Reworking a Minibinder for an AlpA Family Phage Regulatory Protein

Our target is an AlpA family phage regulatory protein from Sutterellaceae, and the sequence shown may be one domain of it.

Target sequence: MEKPAVIKGTLRTAKGTKRVEVPANWNAGRIALTVYQVAIITGMGVSTVWRRVKLDPEFSRPRVLSPQRTVWFSDEVAEWMNRAPVDFGKGEAFRDTVWRSFTNPRYREELLDYCIRTGVIKPERVEHFLNDIERYRFGSSPS
Starting binder, 70 residues: MEAVEEGLRFYEENASRFSREQAIRYLKNLPARLFKAFQDLLEAGRASDSSYREFFELLFRIGERLDEAR

A model of the two together, with the target as the first chain:
Amino acid sequence: MEKPAVIKGTLRTAKGTKRVEVPANWNAGRIALTVYQVAIITGMGVSTVWRRVKLDPEFSRPRVLSPQRTVWFSDEVAEWMNRAPVDFGKGEAFRDTVWRSFTNPRYREELLDYCIRTGVIKPERVEHFLNDIERYRFGSSPS
Amino acid sequence: MEAVEEGLRFYEENASRFSREQAIRYLKNLPARLFKAFQDLLEAGRASDSSYREFFELLFRIGERLDEAR
């Protein structure tokens, strides 16, 4: 029989939690998506979607289908997600370095050094930070 | 950090609907949100042991999903 044609996502907004239904086949063909649906399928917040419209010429352009209906076409959003990441400056390269260092224990010192230099971790919190890593790896179950 | 957990859960529940490149792009959007949220806690003086634990647990979990996607 007919299975559900949507999947559910959740956004945290200033007004609280918003549940959003996304077409299950968003990755096939062209479907008109709201900004909320775009946020869900891209892993971005709504404000970030608008910021990318303003600042990232490679991001899908919204279309006005009627005076009060602005949408993104799903195939354009999907294509943007499939492209090799465009460097948004040094921040994207940093995140890749952090992932490599964090998932590979031999790069852990590189991660810590970077976090201290960039101010993510204050020097006086370094010992606490290391203890949390140790407790996570050896003293806690993953949730 | 709740918004990041929600985003990660959405991916985990729907991973089969993402191509490899889409999964990587999606998952790479989450760390910036996580760092921002944690930095806000640090600047407000509200970071606790549980905040650090949650930060690392989410960061590890995102990394695991990214390793699986690559």

Every structure and every ranking here is computed by a structure prediction model scoring the interface, and none of it has been tested in an experiment.

1. The first mutation is Asn29→Ser, in the binder's helix 2, and the mutant ranks far worse than the starting design, which stays the incumbent. In the incumbent, Asn29 hydrogen-bonds to the backbone of target Thr42 and packs against target Met44. With Ser, the model no longer settles on a trustworthy pose, so there are no new contacts to read. A likely reason is size: Ser is polar too, but shorter, and may not cover both jobs.

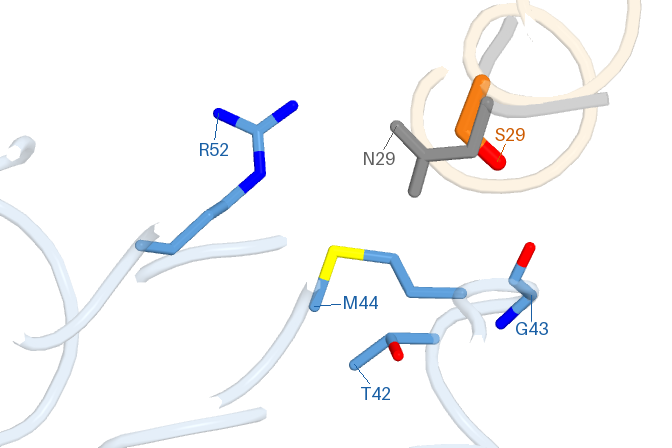
Asn29→Ser laid onto the earlier design's pose, with the old side chain gray, the new one orange and target residues Thr42, Gly43, Met44 and Arg52 blue. Here and below, any dashes link polar atoms that lie close in one sampled model; the text goes by what most predictions agree on, which may be fewer bonds.

2. Next comes Pro31→Phe, also in helix 2. This mutant ranks better and becomes the incumbent. Pro31 packs against target Trp99; Phe31 keeps that contact and adds target Arg95. Elsewhere the binder gives something up, as Arg33 loses its hydrogen bond to the backbone of target Gly43 and Ile62 lets go of Trp99. The gain probably reflects the larger aromatic surface Phe offers to Trp99 and Arg95.

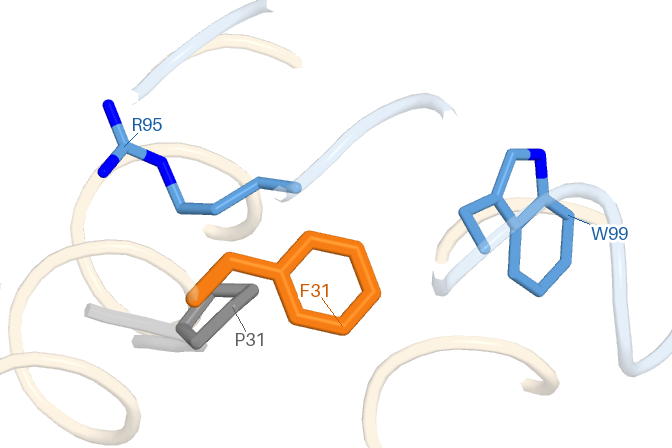
Pro31→Phe beside target residues Arg95 and Trp99.

3. Leu42→Arg, further along helix 2, ranks about level with the incumbent and is not kept. Leu42 rests on target Val120. Arg42 still does, and also touches Gly119 and hydrogen-bonds to its backbone, but it sits near target Lys122, which is also positive. Contacts from Phe35 to target Phe94 and from Glu57 to target Tyr136 disappear. Perhaps the new hydrogen bond and the like charges roughly cancel.

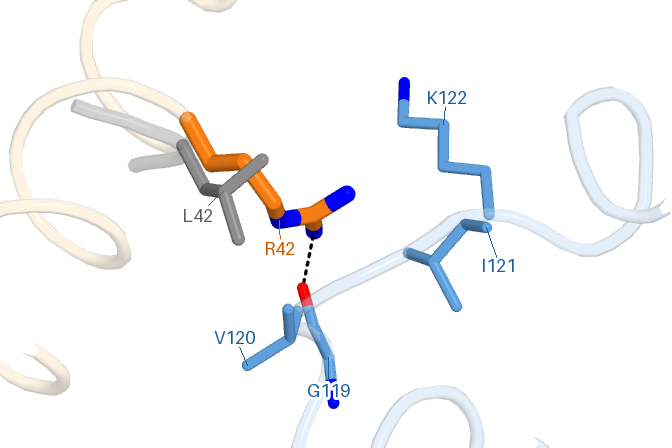
Leu42→Arg near target residues Gly119, Val120, Ile121 and Lys122.

4. Now a double mutant: Glu6→Gln in helix 1 and Asp49→Phe in helix 3. It ranks about the same, so the incumbent stands. Glu6 packs on target Thr10 and Arg12, while Gln6 keeps only Thr10. Asp49 forms a salt bridge with target Arg125, and Phe49 finds no steady partner. The pose shifts, and Phe38 and Leu42 both leave Val120. Phe cannot replace a salt bridge, yet the ranking hardly moves, which suggests that this charge pair counts for little here.

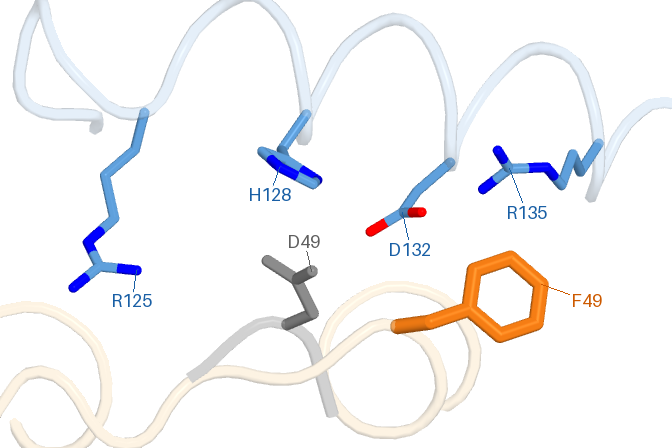
Asp49→Phe near target residues Arg125, His128, Asp132 and Arg135.

5. Gly63→Val in helix 3 and Arg70→Val at the binder's C-terminal end are tried together. The pair ranks level with the incumbent and is set aside. Gly63 only grazes target Trp99 and Arg70 packs against it; neither Val holds a steady contact. The pose moves again: Phe31 picks up target Phe88, while Phe35 loses Phe94, and Phe38 and Leu42 lose Val120. The contacts lost and gained may simply balance.

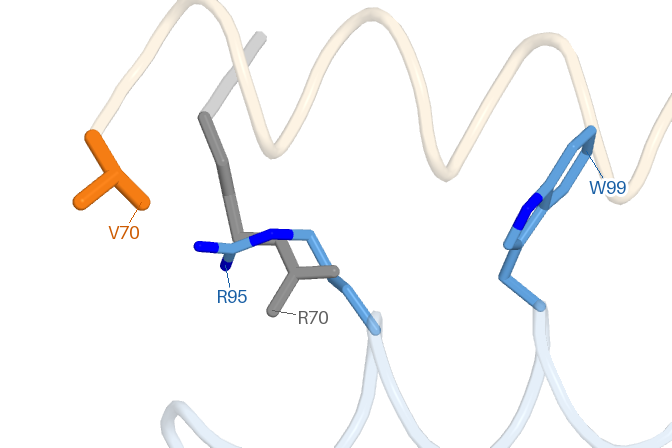
Arg70→Val near target residues Arg95 and Trp99.

6. Here Phe10→Ile in helix 1 is paired with Arg25→Phe in helix 2. The double mutant ranks better and takes over as the incumbent. Phe10 touches target Ile7, Lys8, Gly9 and Ile40, and Ile10 keeps the last two. Arg25 packs on target Trp80, Met81 and Pro85 and hydrogen-bonds to the backbone of Arg83; Phe25 keeps Trp80 and Met81 but gives up the hydrogen bond. As the pose shifts, Glu6 gains hydrogen bonds to Thr10, both side chain and backbone, and Arg9 gains one to the backbone of Lys8. Three other contacts go: Glu2 packing on Arg12, Phe18 packing on Met81, and Arg17's hydrogen bond to the backbone of Ala24. An aromatic Phe plausibly suits the Trp80 and Met81 surface, but the mutations arrive together, so neither can claim the credit.

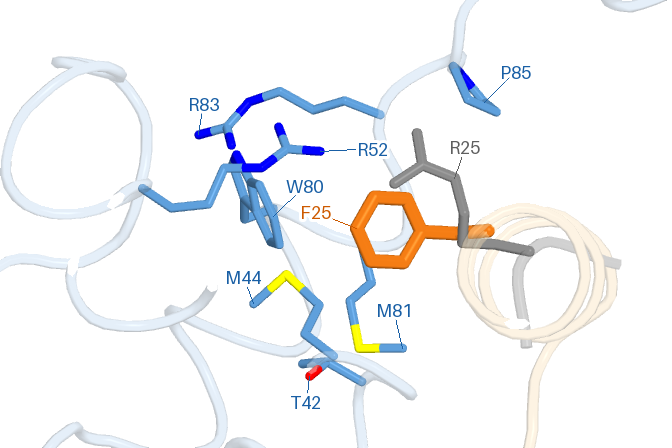
Arg25→Phe with target residues Thr42, Met44, Arg52, Trp80, Met81, Arg83 and Pro85.

7. Glu21→Arg, at the start of helix 2, comes alone. It ranks better, and we carry it forward as the incumbent. Glu21 merely packs on target Asn82. Arg21 keeps that packing and adds hydrogen bonds to the backbone of Asn82 and Ala84, while Asn29 regains its contact with Met44. The likely benefit is Arg's long side chain, rich in hydrogen-bond donors.

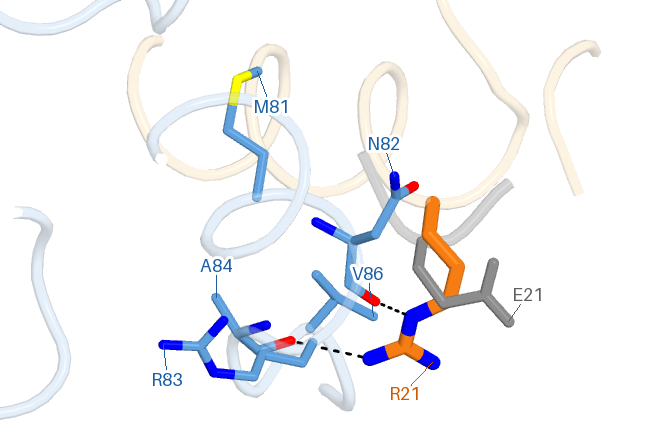
Glu21→Arg with target residues Met81, Asn82, Arg83, Ala84 and Val86.

8. The next pair is Phe18→Pro, in the loop between helices 1 and 2, and Leu66→Ala in helix 3. This mutant ranks far worse, and the incumbent holds. Phe18 packs on target Trp26 and Leu66 on target Phe88, but the model gives no dependable pose for the double mutant. Both changes remove hydrophobic bulk, which may be the trouble, though we cannot tell which one does the damage.

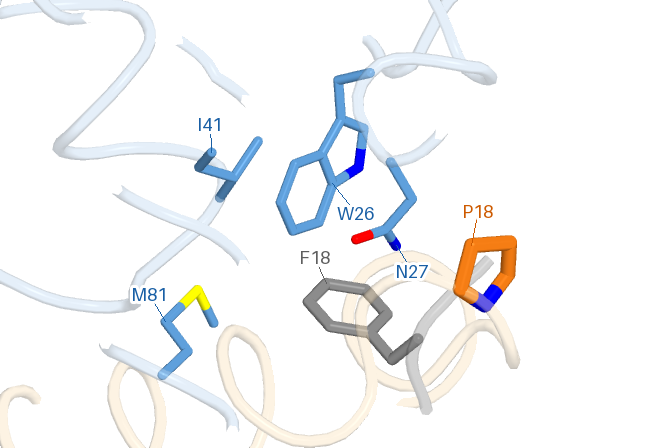
Phe18→Pro laid onto the earlier design's pose, with target residues Trp26, Asn27, Ile41 and Met81.

9. Phe55→Tyr and Phe60→Ile, both in helix 3, rank together about level with the incumbent, which remains. Residue 55 has no steady target contact as either Phe or Tyr. Residue 60 packs on target Phe102 before and after, presumably because Ile is still a sizeable hydrophobic side chain.

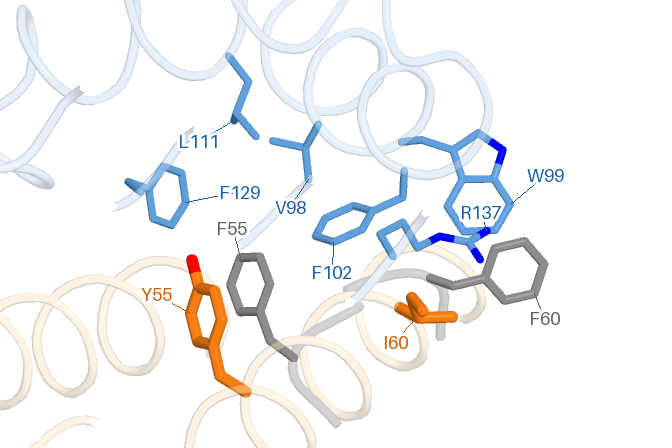
Phe60→Ile and Phe55→Tyr near target residues Val98, Trp99, Phe102, Leu111, Phe129 and Arg137.

10. Tyr52→His, in helix 3, leaves the ranking about where it is, and we do not adopt it. Tyr52 makes no steady target contact in the incumbent, whereas His52 packs on target Tyr107. One ring stacked against another looks helpful, but the predictions assign it no clear value.

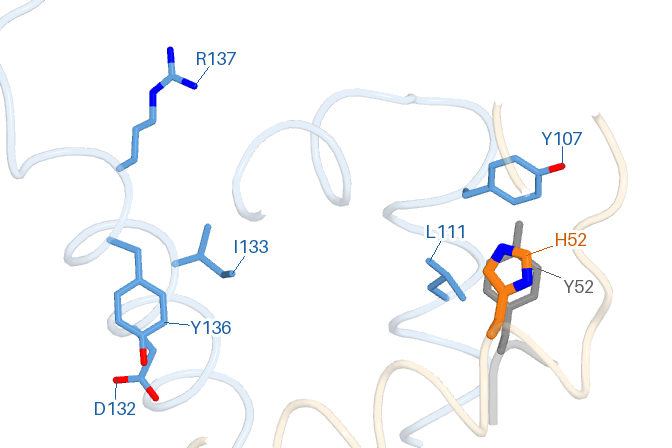
Tyr52→His near target residues Tyr107, Leu111, Asp132, Ile133, Tyr136 and Arg137.

11. Back in the loop, Phe18→Tyr ranks about the same as the incumbent and is not carried forward. Phe18 packs on Trp26. Tyr18 does so too, and adds Ile41 and Met81 plus a hydrogen bond to the backbone of Ile41. Tyr keeps the aromatic ring, which probably explains why nothing is lost; why the extra contacts bring no gain, the contacts don't say.

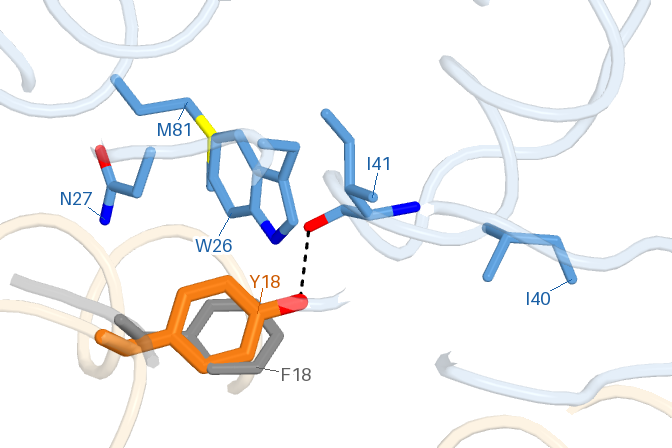
Phe18→Tyr with target residues Trp26, Asn27, Ile40, Ile41 and Met81.

12. Phe31→Leu revisits a position already changed, and it ranks about even, leaving the incumbent in place. Phe31 now packs on target Phe88 and Phe94; Leu31 keeps Phe88 only, in a shifted pose. Leu is smaller but still greasy, and that may be enough.

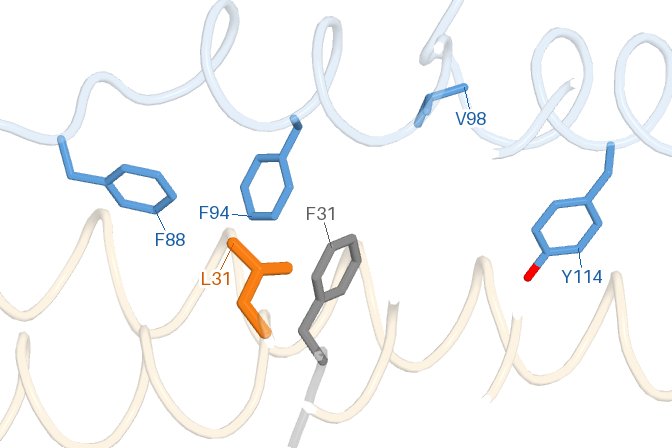
Phe31→Leu with target residues Phe88, Phe94, Val98 and Tyr114.

13. Tyr26→Phe, in helix 2, also ranks about the same, and the incumbent stays. Although the pose shifts, both side chains pack on target Ile41, Thr42 and Gly43. The mutation removes only a hydroxyl, so the ring seems to do most of the work.

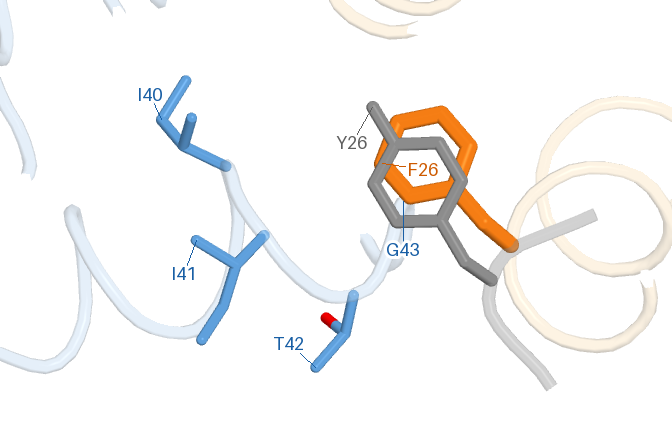
Tyr26→Phe with target residues Ile40, Ile41, Thr42 and Gly43.

14. With Leu42→His the ranking again barely changes, and the mutant is dropped. Leu42 has no steady target contact in this incumbent; His42 packs on Tyr107. As with His52, a new aromatic contact here seems to add little.

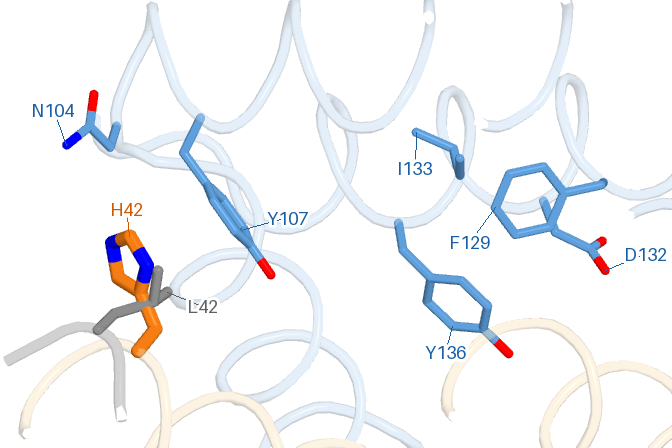
Leu42→His near target residues Asn104, Tyr107, Phe129, Asp132, Ile133 and Tyr136.

15. Glu2→Arg in helix 1 joins Tyr52→Arg in helix 3. The pair ranks level, so the incumbent is unchanged. Glu2 has a salt bridge with Arg12, and Arg2 puts a like charge there instead. Arg52, however, hydrogen-bonds to the backbone of Gly119 and packs on Val120, which Phe55 also reaches in the shifted pose. The gains at one end may offset the repulsion at the other.

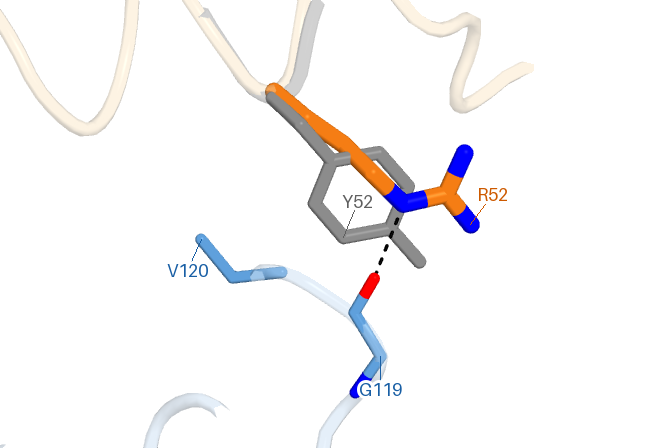
Tyr52→Arg with the old binder laid onto the new pose, and target residues Gly119 and Val120.

16. Glu43→Leu, in helix 2, ranks about the same and is not kept. Neither side chain has a steady target contact, which probably explains the flat result.

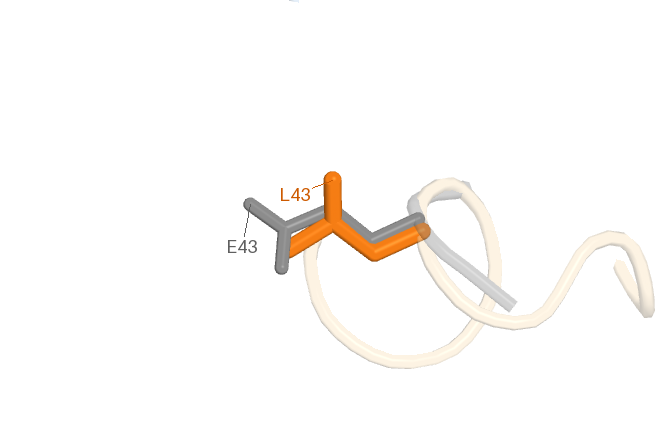
Glu43→Leu with the old binder laid onto the new pose, where no target residue is close enough to be drawn.

17. Phe35→Leu in helix 2 and Phe60→Leu in helix 3 together rank about level, and the incumbent survives. Phe35 has no steady contact, and Leu35 only brushes Val98. Phe60 packs on Phe102, a contact Leu60 loses, while Lys28 gains one with target Asp87. That gain may compensate.

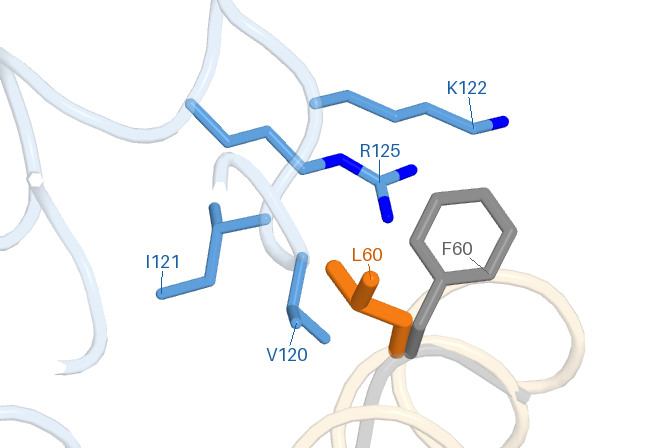
Phe60→Leu with the old binder laid onto the new pose, and target residues Val120, Ile121, Lys122 and Arg125.

18. Phe35→Val ranks about the same, and the incumbent stands. Neither Phe35 nor Val35 holds a steady target contact, so there is little here for the swap to disturb.

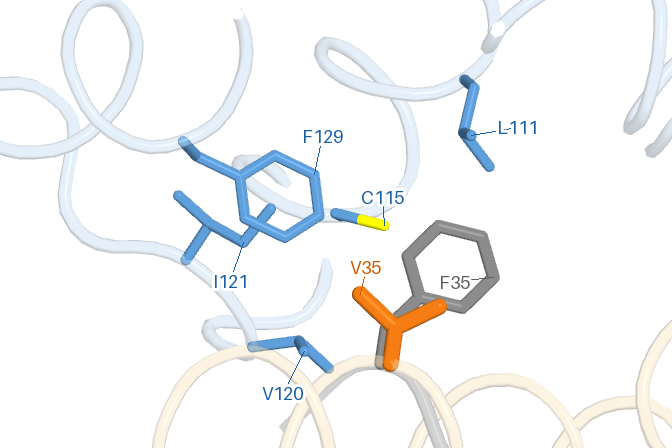
Phe35→Val near target residues Leu111, Cys115, Val120, Ile121 and Phe129.

The overall best is therefore the mutant from paragraph 7, carrying Phe10→Ile, Glu21→Arg, Arg25→Phe and Pro31→Phe. It ranks far better than the starting design, and its interface is predicted with confidence.

Final binder: MEAVEEGLRIYEENASRFSRRQAIFYLKNLFARLFKAFQDLLEAGRASDSSYREFFELLFRIGERLDEAR

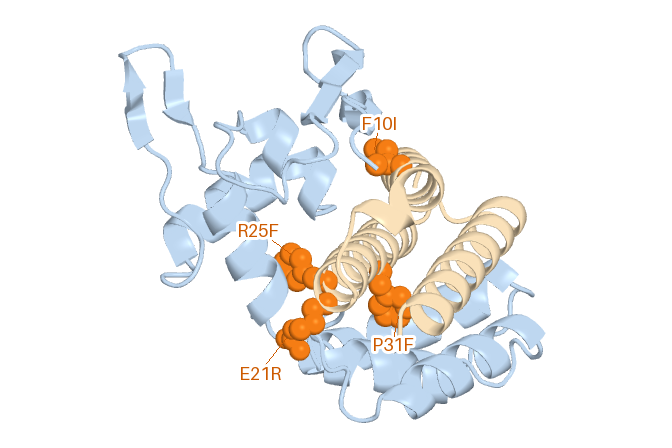
The whole final complex, target pale blue and binder pale orange, with the side chains that differ from the start as orange spheres.

So what does this target want from a binder? The predictions favor a well-fitted helix 2. Position 29 calls for Asn, which reaches the Thr42 backbone and Met44; Ser is the one single mutation that ranks far worse. Position 21 favors a long, hydrogen-bonding Arg over Glu, beside Asn82 and Ala84. Position 31 favors a large hydrophobic side chain over Pro, and Phe and Leu rank alike. Position 26 wants an aromatic ring, with or without the hydroxyl. Phe25 against Trp80 and Met81 looks favorable, but it is tested only alongside Ile10.

In the loop, position 18 accepts Phe or Tyr against Trp26. Avoid combining Pro18 with Ala66, though which of them is at fault stays open. Further out, positions 35, 42, 43 and 52 tolerate quite different side chains, and new contacts there bring no clear gain. The broader lesson is that counting contacts is not enough: the predictions reward them at some positions and ignore them at others.